# Nanobody recognition of a glyoxylase-like hydrolase

The target was a glyoxylase-like metal-dependent hydrolase of beta-lactamase superfamily II, from Paenibacillaceae.

Target sequence: MRISEKVYWIGSGLLGMNATDELDCNVYLLDGGSEQAIIDCGTGYGLMNIMEELRRDGFDPESVRYILLTHAHMDHAGGAAAMRELTGARIVASRLSASFLERGDEEAIGLAQAREADVYPSDCRLNACKVDSVVEHGQLMQIGDLTVEVIETPGHSCDMISFFIPDIRTLFCSDNVFVGGRIAAIDTPDFSMDQLFQSLMRLGNLHVERLMPGHLTPVVRNGIVPIRKAVDQFMCGSIPESIV

Starting nanobody (VHH), 125 residues: EVQLVESGGGVVQPGGSLRLSCAASGFTFGIYNMYWYRQAAGIERELIAAIGPRGKTKYVDSVKGRFTISRDNSENTMYLQMNSLRAEDTGLYYCARPSGLTYSLWSVRQSHLSWGQGTLVTVSS

Backbone model:
């Protein structure tokens, strides 16, 4: 589904439009013109449905040049190995995400604990995935006609990055912040409320019109408002409401 | 807004059965662990049963084999089937939802729960 000039919403689970596997995060296609990128992969369970949504929007899986991973949690990166094989696209991730994905490190991404807590099926596994490019804070990437800036935004997880496209004022913020200034607070060792606050202050300095979160609905107008609302709550000594 | 509404409480003889229901609204029911607590007069609330989003269950020893927790995610409803009821099962029964995703089915802080209003179960001869 097209949600802005260059952005398509092609995957979503139970916390979104439920168009693909119920456990999937929001998955986006970024249209650079001559080539495309996909942001996140879902769990892998919804891969063929994501590809169907992509084709329904008029795109060819073989035109996807890059898969940009925001972090290595199962609902974002679980489909990376299979999507890489299916599209031929290059996997792009942070150094920490790359380490977890290449080793298939289920403990580091919290999957072992999440299975024990019944969040994922008992037979859910992370397939190890080669990462073709490691990216760092401030790095610029070219995707067709679009320049993408990498921003390190730890807090929800230690490995999280966000992708900002200045020319279209669009931020793929993943699980940093959601519609209404909500956050995703989770009981994992690498969650840090203090880092999340610092990351949101960093994002609050961007000229964001469109906010593309990892769950719930995208914010296609005034996308800076949820970011600033969450920052204001932290500055007042409050904790923003969590979506989970 | 999160709403949890318990029903199915009543008066029953020892050895009898009751089925409690918890109707949920205002959140995505299918992703949360859900809990039954009970509270006898003058005692703190006790966690008695837990169910994960996919049906994994856990019970306190005093109810194992007698109580069965279940859920229907399509109806946003959790249940507690209580069999072989005893006088000590008398109390107010609450359903509860955690404030966030947890990586433990059983270890949960009560201050981090959303509660229903409860339904009264009385086991008396």
């Amino acid at each position: 589904m097209r949600i802005s000039e260059k952005v398509y919403w092609i995957g979503s689970g139970l916390l979104g439009m439920n168009a693909t596997d119920e456990l999937d995060c929001n998955v986006y296609l970024l249209d650079g013109g001559s080539e495309q990128a996909i942001i996140d992969c879902g769990t892998g369970y919804g891969l063929m449905n994501i590809m169907e949504e992509l084709r329904r929007d008029g795109f060819d899986p073989e035109s996807v040049r890059y898969i940009l991973l925001t972090h290595a949690h199962m609902d974002h990166a679980g489909g990376a190995a299979a999507m890489r094989e299916l599209t031929g696209a290059r996997i792009v991730a942070s150094r920490l995400s790359a380490s977890f994905l290449e080793r298939g490190d289920e403990e580091a991404i919290g999957l072992a604990q999440a299975r024990e807590a019944d969040v994922y099926p008992s037979d859910c596994r992370l397939n190890a995935c080669k990462v073709d490019s490691v990216v760092e804070h401030g790095q610029l990437m070219q995707i067709g006609d679009l320049t993408v800036e990498v921003i390190e935004t730890p807090g929800h997880s230690c490995d999280m990055i966000s992708f900002f496209i200045p020319d279209i004022r669009t931020l793929f913020c993943s699980d940093n912040v959601f519609v209404g200034g909500r956050i995703a607070a989770i009981d994992t060792p690498d969650f840090s409320m203090d880092q999340l606050f610092q990351s949101l202050m960093r994002l609050g300095n961007l000229h964001v019109e469109r906010l593309m979160p990892g769950h719930l609905t995208p914010v296609v107008r005034n996308g800076i408002v949820p970011i600033r609302k969450a920052v204001d709550q932290f500055m007042c000594g409050s904790i923003p409401e969590s979506i989970v | 807004e999160v709403q949890l509404v318990e029903s199915g409480g009543g008066v029953v003889q020892p050895g009898g059965s009751l089925r409690l229901s918890c109707a949920a609204s205002g959140f995505t029911f299918g992703i949360y662990n859900m809990y039954w607590y009970r509270q006898a007069a003058g005692i703190e609330r006790e966690l008695i049963a837990a169910i994960g989003p996919r049906g994994k269950t856990k019970y306190v020893d005093s109810v194992k084999g007698r109580f069965t927790i279940s859920r229907d995610n399509s109806e946003n409803t959790m249940y507690l089937q209580m069999n072989s009821l005893r006088a000590e099962d008398t109390g107010l029964y609450y359903c509860a939802r955690p404030s966030g995703l947890t990586y433990s089915l059983w270890s949960v802080r009560q201050s981090h729960l959303s509660w229903g209003q409860g339904t009264l179960v009385t086991v008396s001869s």

Numbering runs sequentially along each chain and follows no antibody scheme. The site on the target combined a helix and adjoining loop, spanning Gln113 to Pro121, with loops bearing Leu14, Leu15, Glu22, Ala185 to Thr188, and Val244. All structures and binding outcomes here were computed predictions, not measurements.

## Y32V/G52K

In the starting binder, CDR1 Tyr32 hydrogen-bonded to the backbone of target Ile243 and lay against Val244, while CDR2 Gly52 grazed target Asp118. The Y32V/G52K variant was predicted to bind far less tightly than the start and was dropped. It yielded no reliable pose. Lost tyrosine contacts or crowding by lysine could have been responsible.

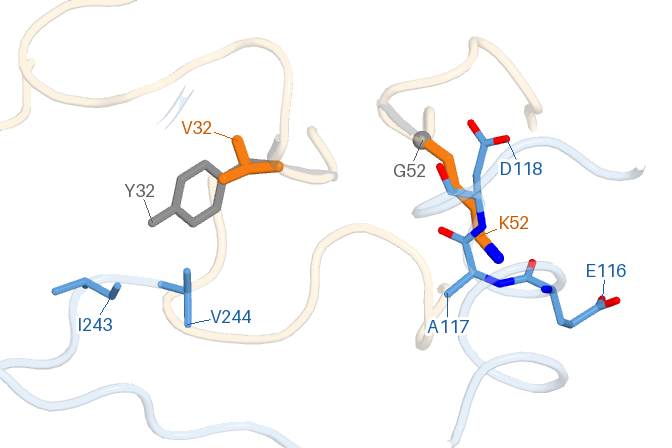
Y32V/G52K overlaid on the earlier pose near target Glu116 to Asp118, Ile243 and Val244, with old side chains gray, new ones orange and target residues blue. Only one of the repeated predictions is pictured each time, with dashes for its possible hydrogen bonds; the text counts only contacts that most of the models share.

## L101I/L105F

In CDR3, Leu101 rested on target Val244, and Leu105 had no steady partner. Swapping in L101I/L105F gave a stronger predicted binder, which became the running best. Ile101 kept the valine contact, and Phe105 reached target Ala117. The ring plausibly covered more of the helix, although neither mutation was tested alone.

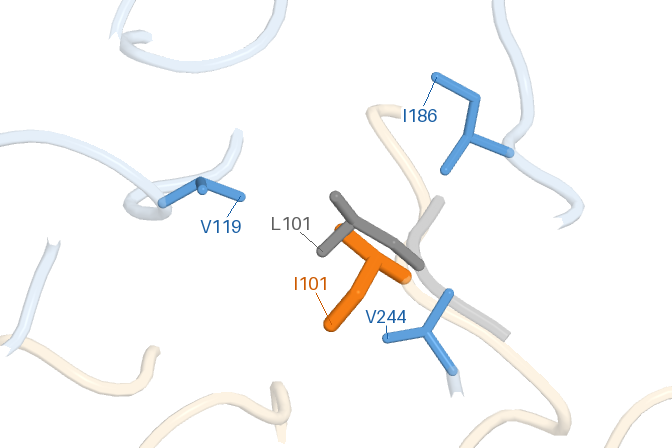
L101I beside target Val119, Ile186 and Val244.

## G52H/P53Y

Binder Gly52 skimmed target Asp118, and Pro53 pressed against it. Once G52H/P53Y was introduced, the predicted interaction weakened sharply, and the pair was discarded. No dependable arrangement emerged. Two bulky rings may have overfilled this turn, or removing proline may have loosened it.

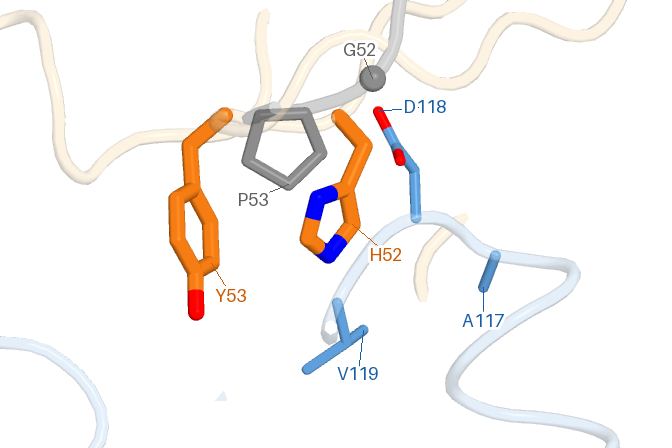
G52H/P53Y near target Ala117, Asp118 and Val119.

## Y32H/R54N

Binder Tyr32 touched target Val244. CDR2 Arg54 formed a salt bridge with target Glu22, hydrogen-bonded through its backbone to Asp118, and lay along Tyr120 and Pro121. The Y32H/R54N complex was predicted to be far weaker than the running best, which was retained. Its geometry was uncertain, but short, neutral asparagine could not reproduce a salt bridge, a likely part of the loss.

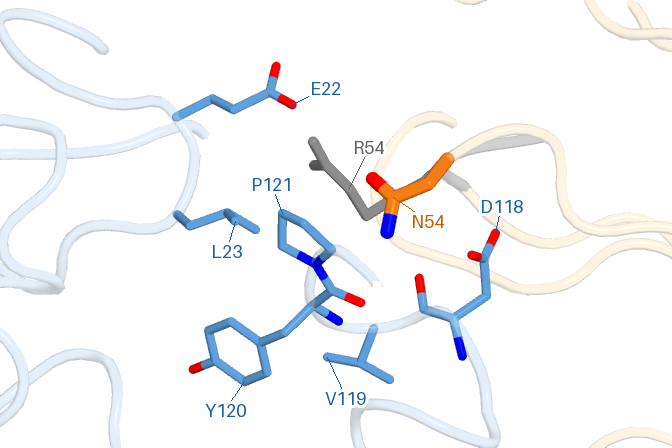
R54N overlaid on the earlier pose near target Glu22, Asp118, Tyr120 and Pro121.

## P53H/T102V

Binder Pro53 met target Asp118, while CDR3 Thr102 brushed target Ala117, Val119 and Asp187. Swapping in P53H/T102V left a much weaker predicted binder, which was set aside. It could not be placed confidently. This second loss involving Pro53 suggested that its compact ring shaped CDR2, though both losses involved another mutation.

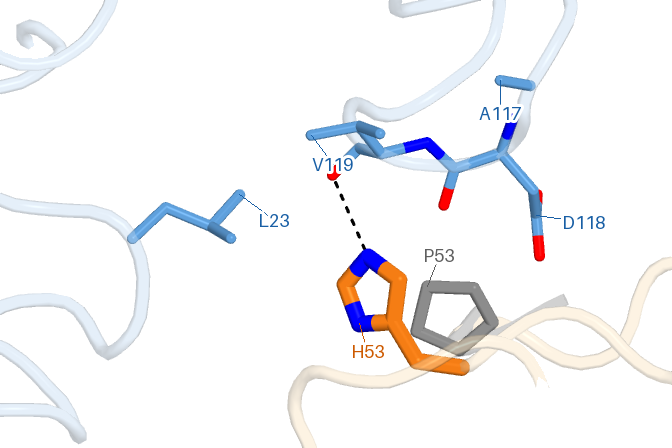
P53H beside target Leu23 and Ala117 to Val119.

## N33S/G100K

CDR1 Asn33 and CDR3 Gly100 made only glancing contact with target Ala117 and Val244, respectively. With N33S/G100K, the predicted interaction persisted about unaltered, and the running best stood. Ser33 remained marginal, and Lys100 merely grazed target Ala185 and Val244, apparently adding little.

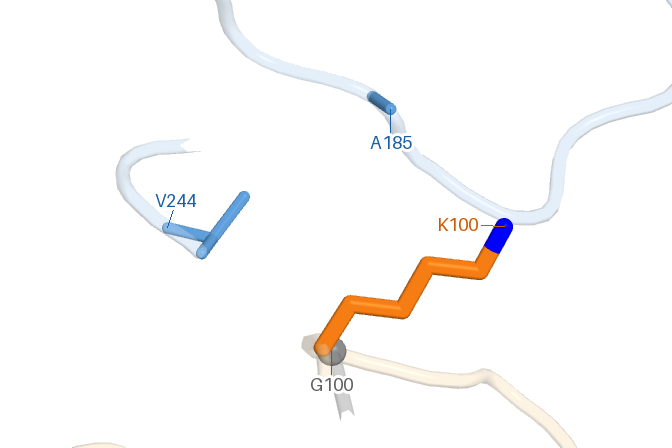
G100K near target Ala185 and Val244.

## N33P/T102I

Binder Asn33 and Thr102 both lay at the fringe of target Ala117. The N33P/T102I variant was predicted to bind about as tightly as the running best and was not kept. Pro33 had no steady contact, Ile102 only brushed that alanine, and binder Tyr103 lost its packing against target Val119. Neither replaced side chain seemed essential.

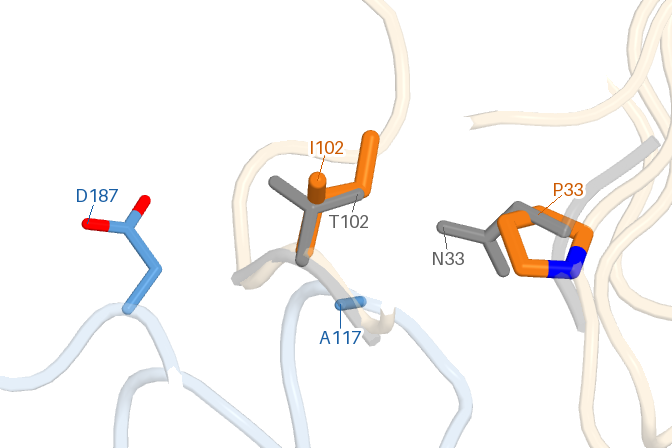
N33P/T102I near target Ala117 and Asp187.

## R54K/I101A

Binder Arg54 paired with target Glu22, and Ile101 covered target Val244. Swapping in R54K/I101A greatly reduced predicted binding, so both mutations were dropped. No trustworthy pose remained. Lysine kept the charge but may have lacked arginine's reach and flat guanidinium group, while alanine removed nonpolar bulk. Either could have mattered.

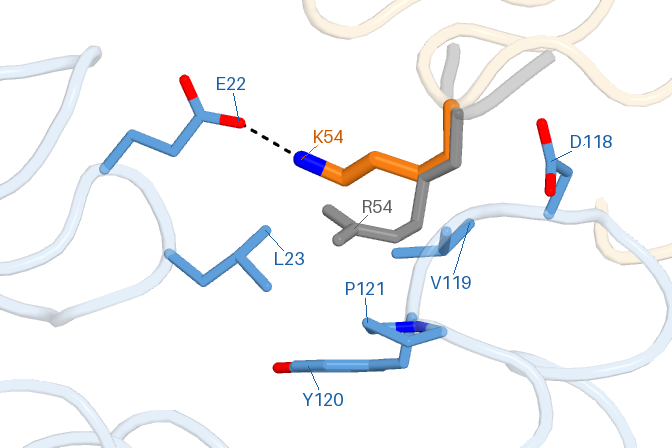
R54K among target Glu22, Asp118, Tyr120 and Pro121.

## K56H/I101H

CDR2 Lys56 made a salt bridge with target Glu116 and hydrogen bonds with both Glu116 and Asp118. Binder Ile101 sat against target Val244. Once K56H/I101H was introduced, the modelled interaction weakened greatly, leaving the running best in place. The new contacts were uncertain. Histidine, rigid and mostly neutral, may have substituted poorly for a flexible cation, an aliphatic group, or both.

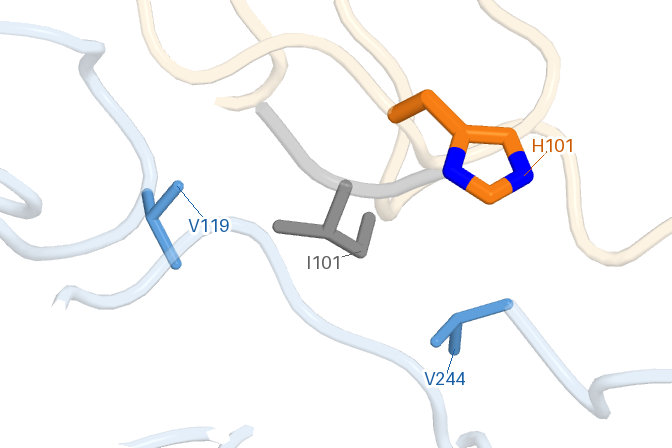
I101H overlaid on the earlier pose beside target Val119 and Val244.

## N33S/G100H

Binder Asn33 scarcely reached target Ala117, and Gly100 offered no side chain to target Val244. The N33S/G100H variant was predicted to bind more tightly and became the running best. His100 settled against target Ala185 and hydrogen-bonded to the Val244 backbone, while Ser33 stayed peripheral. Because N33S/G100K had been neutral on the same background, the comparison pointed to histidine, whose ring probably fitted better than lysine's chain.

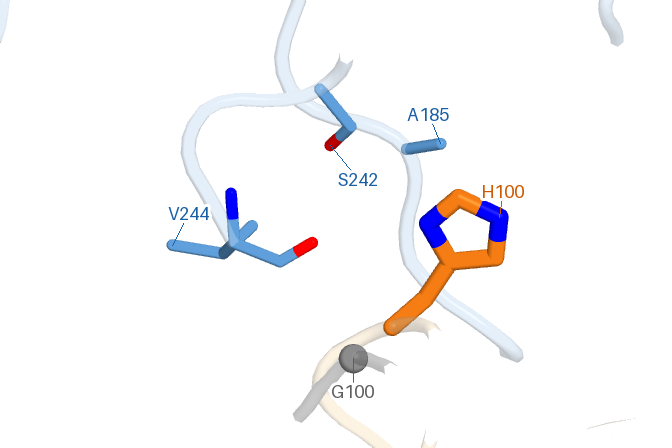
G100H beside target Ala185, Ser242 and Val244.

## S33Q/H100F

Binder Ser33 grazed target Ala117, and His100 bridged target Ala185 and Val244. Swapping in S33Q/H100F left an about equally good predicted binder, which was not adopted. Gln33 hydrogen-bonded to the backbone of target Ala117. Phe100 lost histidine's hydrogen bond but lay against target Ala185 and Ser242. Gains and losses may have cancelled.

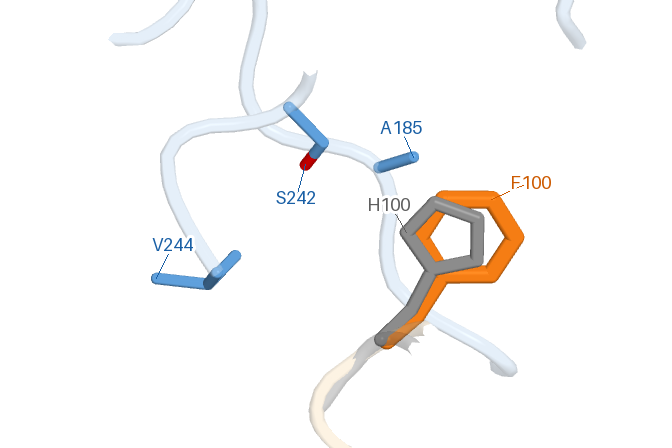
H100F beside target Ala185, Ser242 and Val244.

## K56T/Y103L

Binder Lys56 engaged target Glu116 and Asp118, while CDR3 Tyr103 nestled among target Gly110, Gln113, Ala114, Val119 and Thr188. With K56T/Y103L, the predicted interaction weakened severely, and the pair was rejected. Thr56 hydrogen-bonded to target Asp118 but lost Glu116, and Leu103 no longer reached target Gly110 or Val119. Both the missing charge pair and the reduced packing probably contributed.

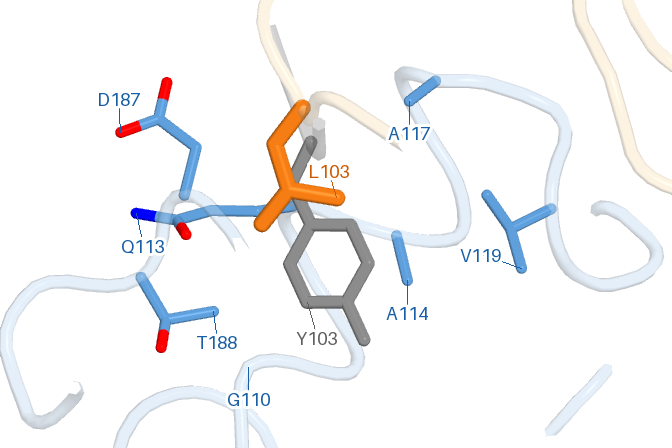
Y103L among target Gly110, Gln113, Ala114, Val119 and Thr188.

## I31V/I101R

CDR1 Ile31 touched target Leu15. Binder Ile101 met target Val244 and shared a backbone hydrogen bond with Asp187. The I31V/I101R complex was predicted to be about as tight as the running best, which stood. Val31 contacted target Leu14 and Leu15. Arg101 lay against target Val119 and Val244, its backbone bond shifting to Val244. Arginine's aliphatic stem may have stood in for isoleucine.

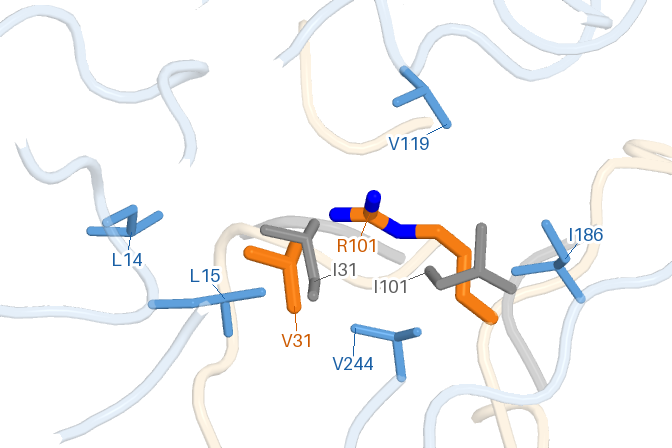
I31V/I101R near target Leu14, Leu15, Val119, Ile186 and Val244.

## T28Y/G52K

CDR1 Thr28 rested on target Leu14 and Leu15, and binder Gly52 bordered target Asp118. Swapping in T28Y/G52K gave a far weaker predicted binder, which was discarded. It had no convincing pose. Every variant enlarging Gly52 had fared similarly, suggesting little room there, although the tyrosine's effect could not be separated.

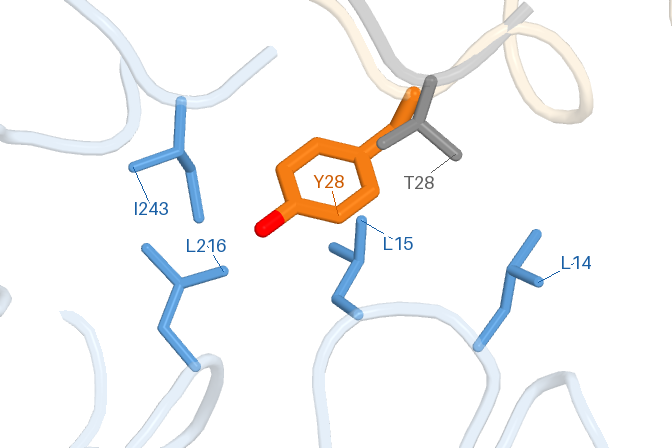
T28Y near target Leu14, Leu15, Leu216 and Ile243.

## Y32L/I101L

Binder Tyr32 and Ile101 both leaned on target Val244. Once Y32L/I101L was introduced, the predicted interaction strengthened, giving a new running best. Leu32 only grazed that valine, while Leu101, the starting residue restored, kept isoleucine's contacts and added target Ile186. Binder Arg97 gained a hydrogen bond to the target's Val244 backbone, and binder Tyr103 gained contact with target Ile186 and a backbone hydrogen bond to Asp187. A smaller residue 32 may have let CDR3 settle closer, but the two mutations were not separated.

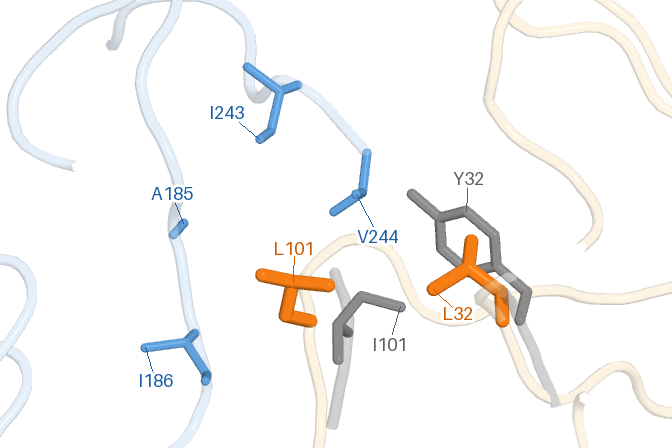
Y32L/I101L near target Ala185, Ile186, Ile243 and Val244.

## Y32L/N33S/G100H/L105F

The best design overall differed from the start by these four mutations. It was predicted to bind far more tightly, with a moderately confident interface.

Final sequence: EVQLVESGGGVVQPGGSLRLSCAASGFTFGILSMYWYRQAAGIERELIAAIGPRGKTKYVDSVKGRFTISRDNSENTMYLQMNSLRAEDTGLYYCARPSHLTYSFWSVRQSHLSWGQGTLVTVSS

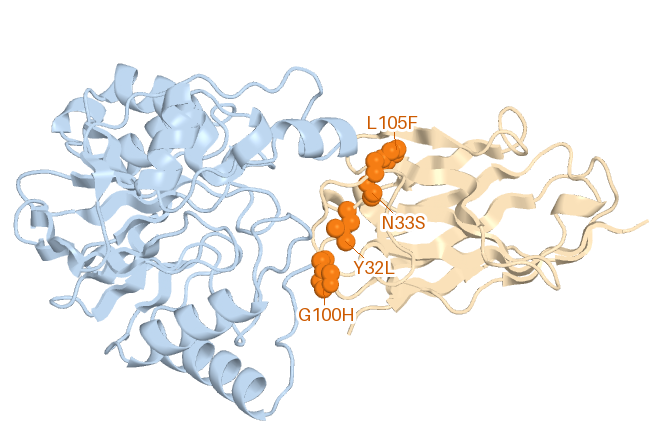
The final complex, with the target pale blue, the binder pale orange and the side chains of Y32L/N33S/G100H/L105F as orange spheres.

The predictions favored a compact, cationic CDR2: glycine at 52, proline at 53, arginine at 54 facing target Glu22, and lysine at 56 beside target Glu116. The binder backbone from 54 to 56 held target Asp118.

In CDR3 they favored a ring at 100 against target Ala185, leucine at 101 between target Ile186 and Val244, tyrosine at 103 spanning helix and loop, and phenylalanine at 105 over target Ala117. In CDR1, modest side chains at 28 and 31 covered the target's leucine pair, leucine was suitable at 32, and position 33 tolerated variety.

The predictions disfavored variants that enlarged binder residues 52 or 53, replaced Arg54 or Lys56, shrank Tyr103, or put alanine or histidine at 101. Each of these cautions rests on paired mutations.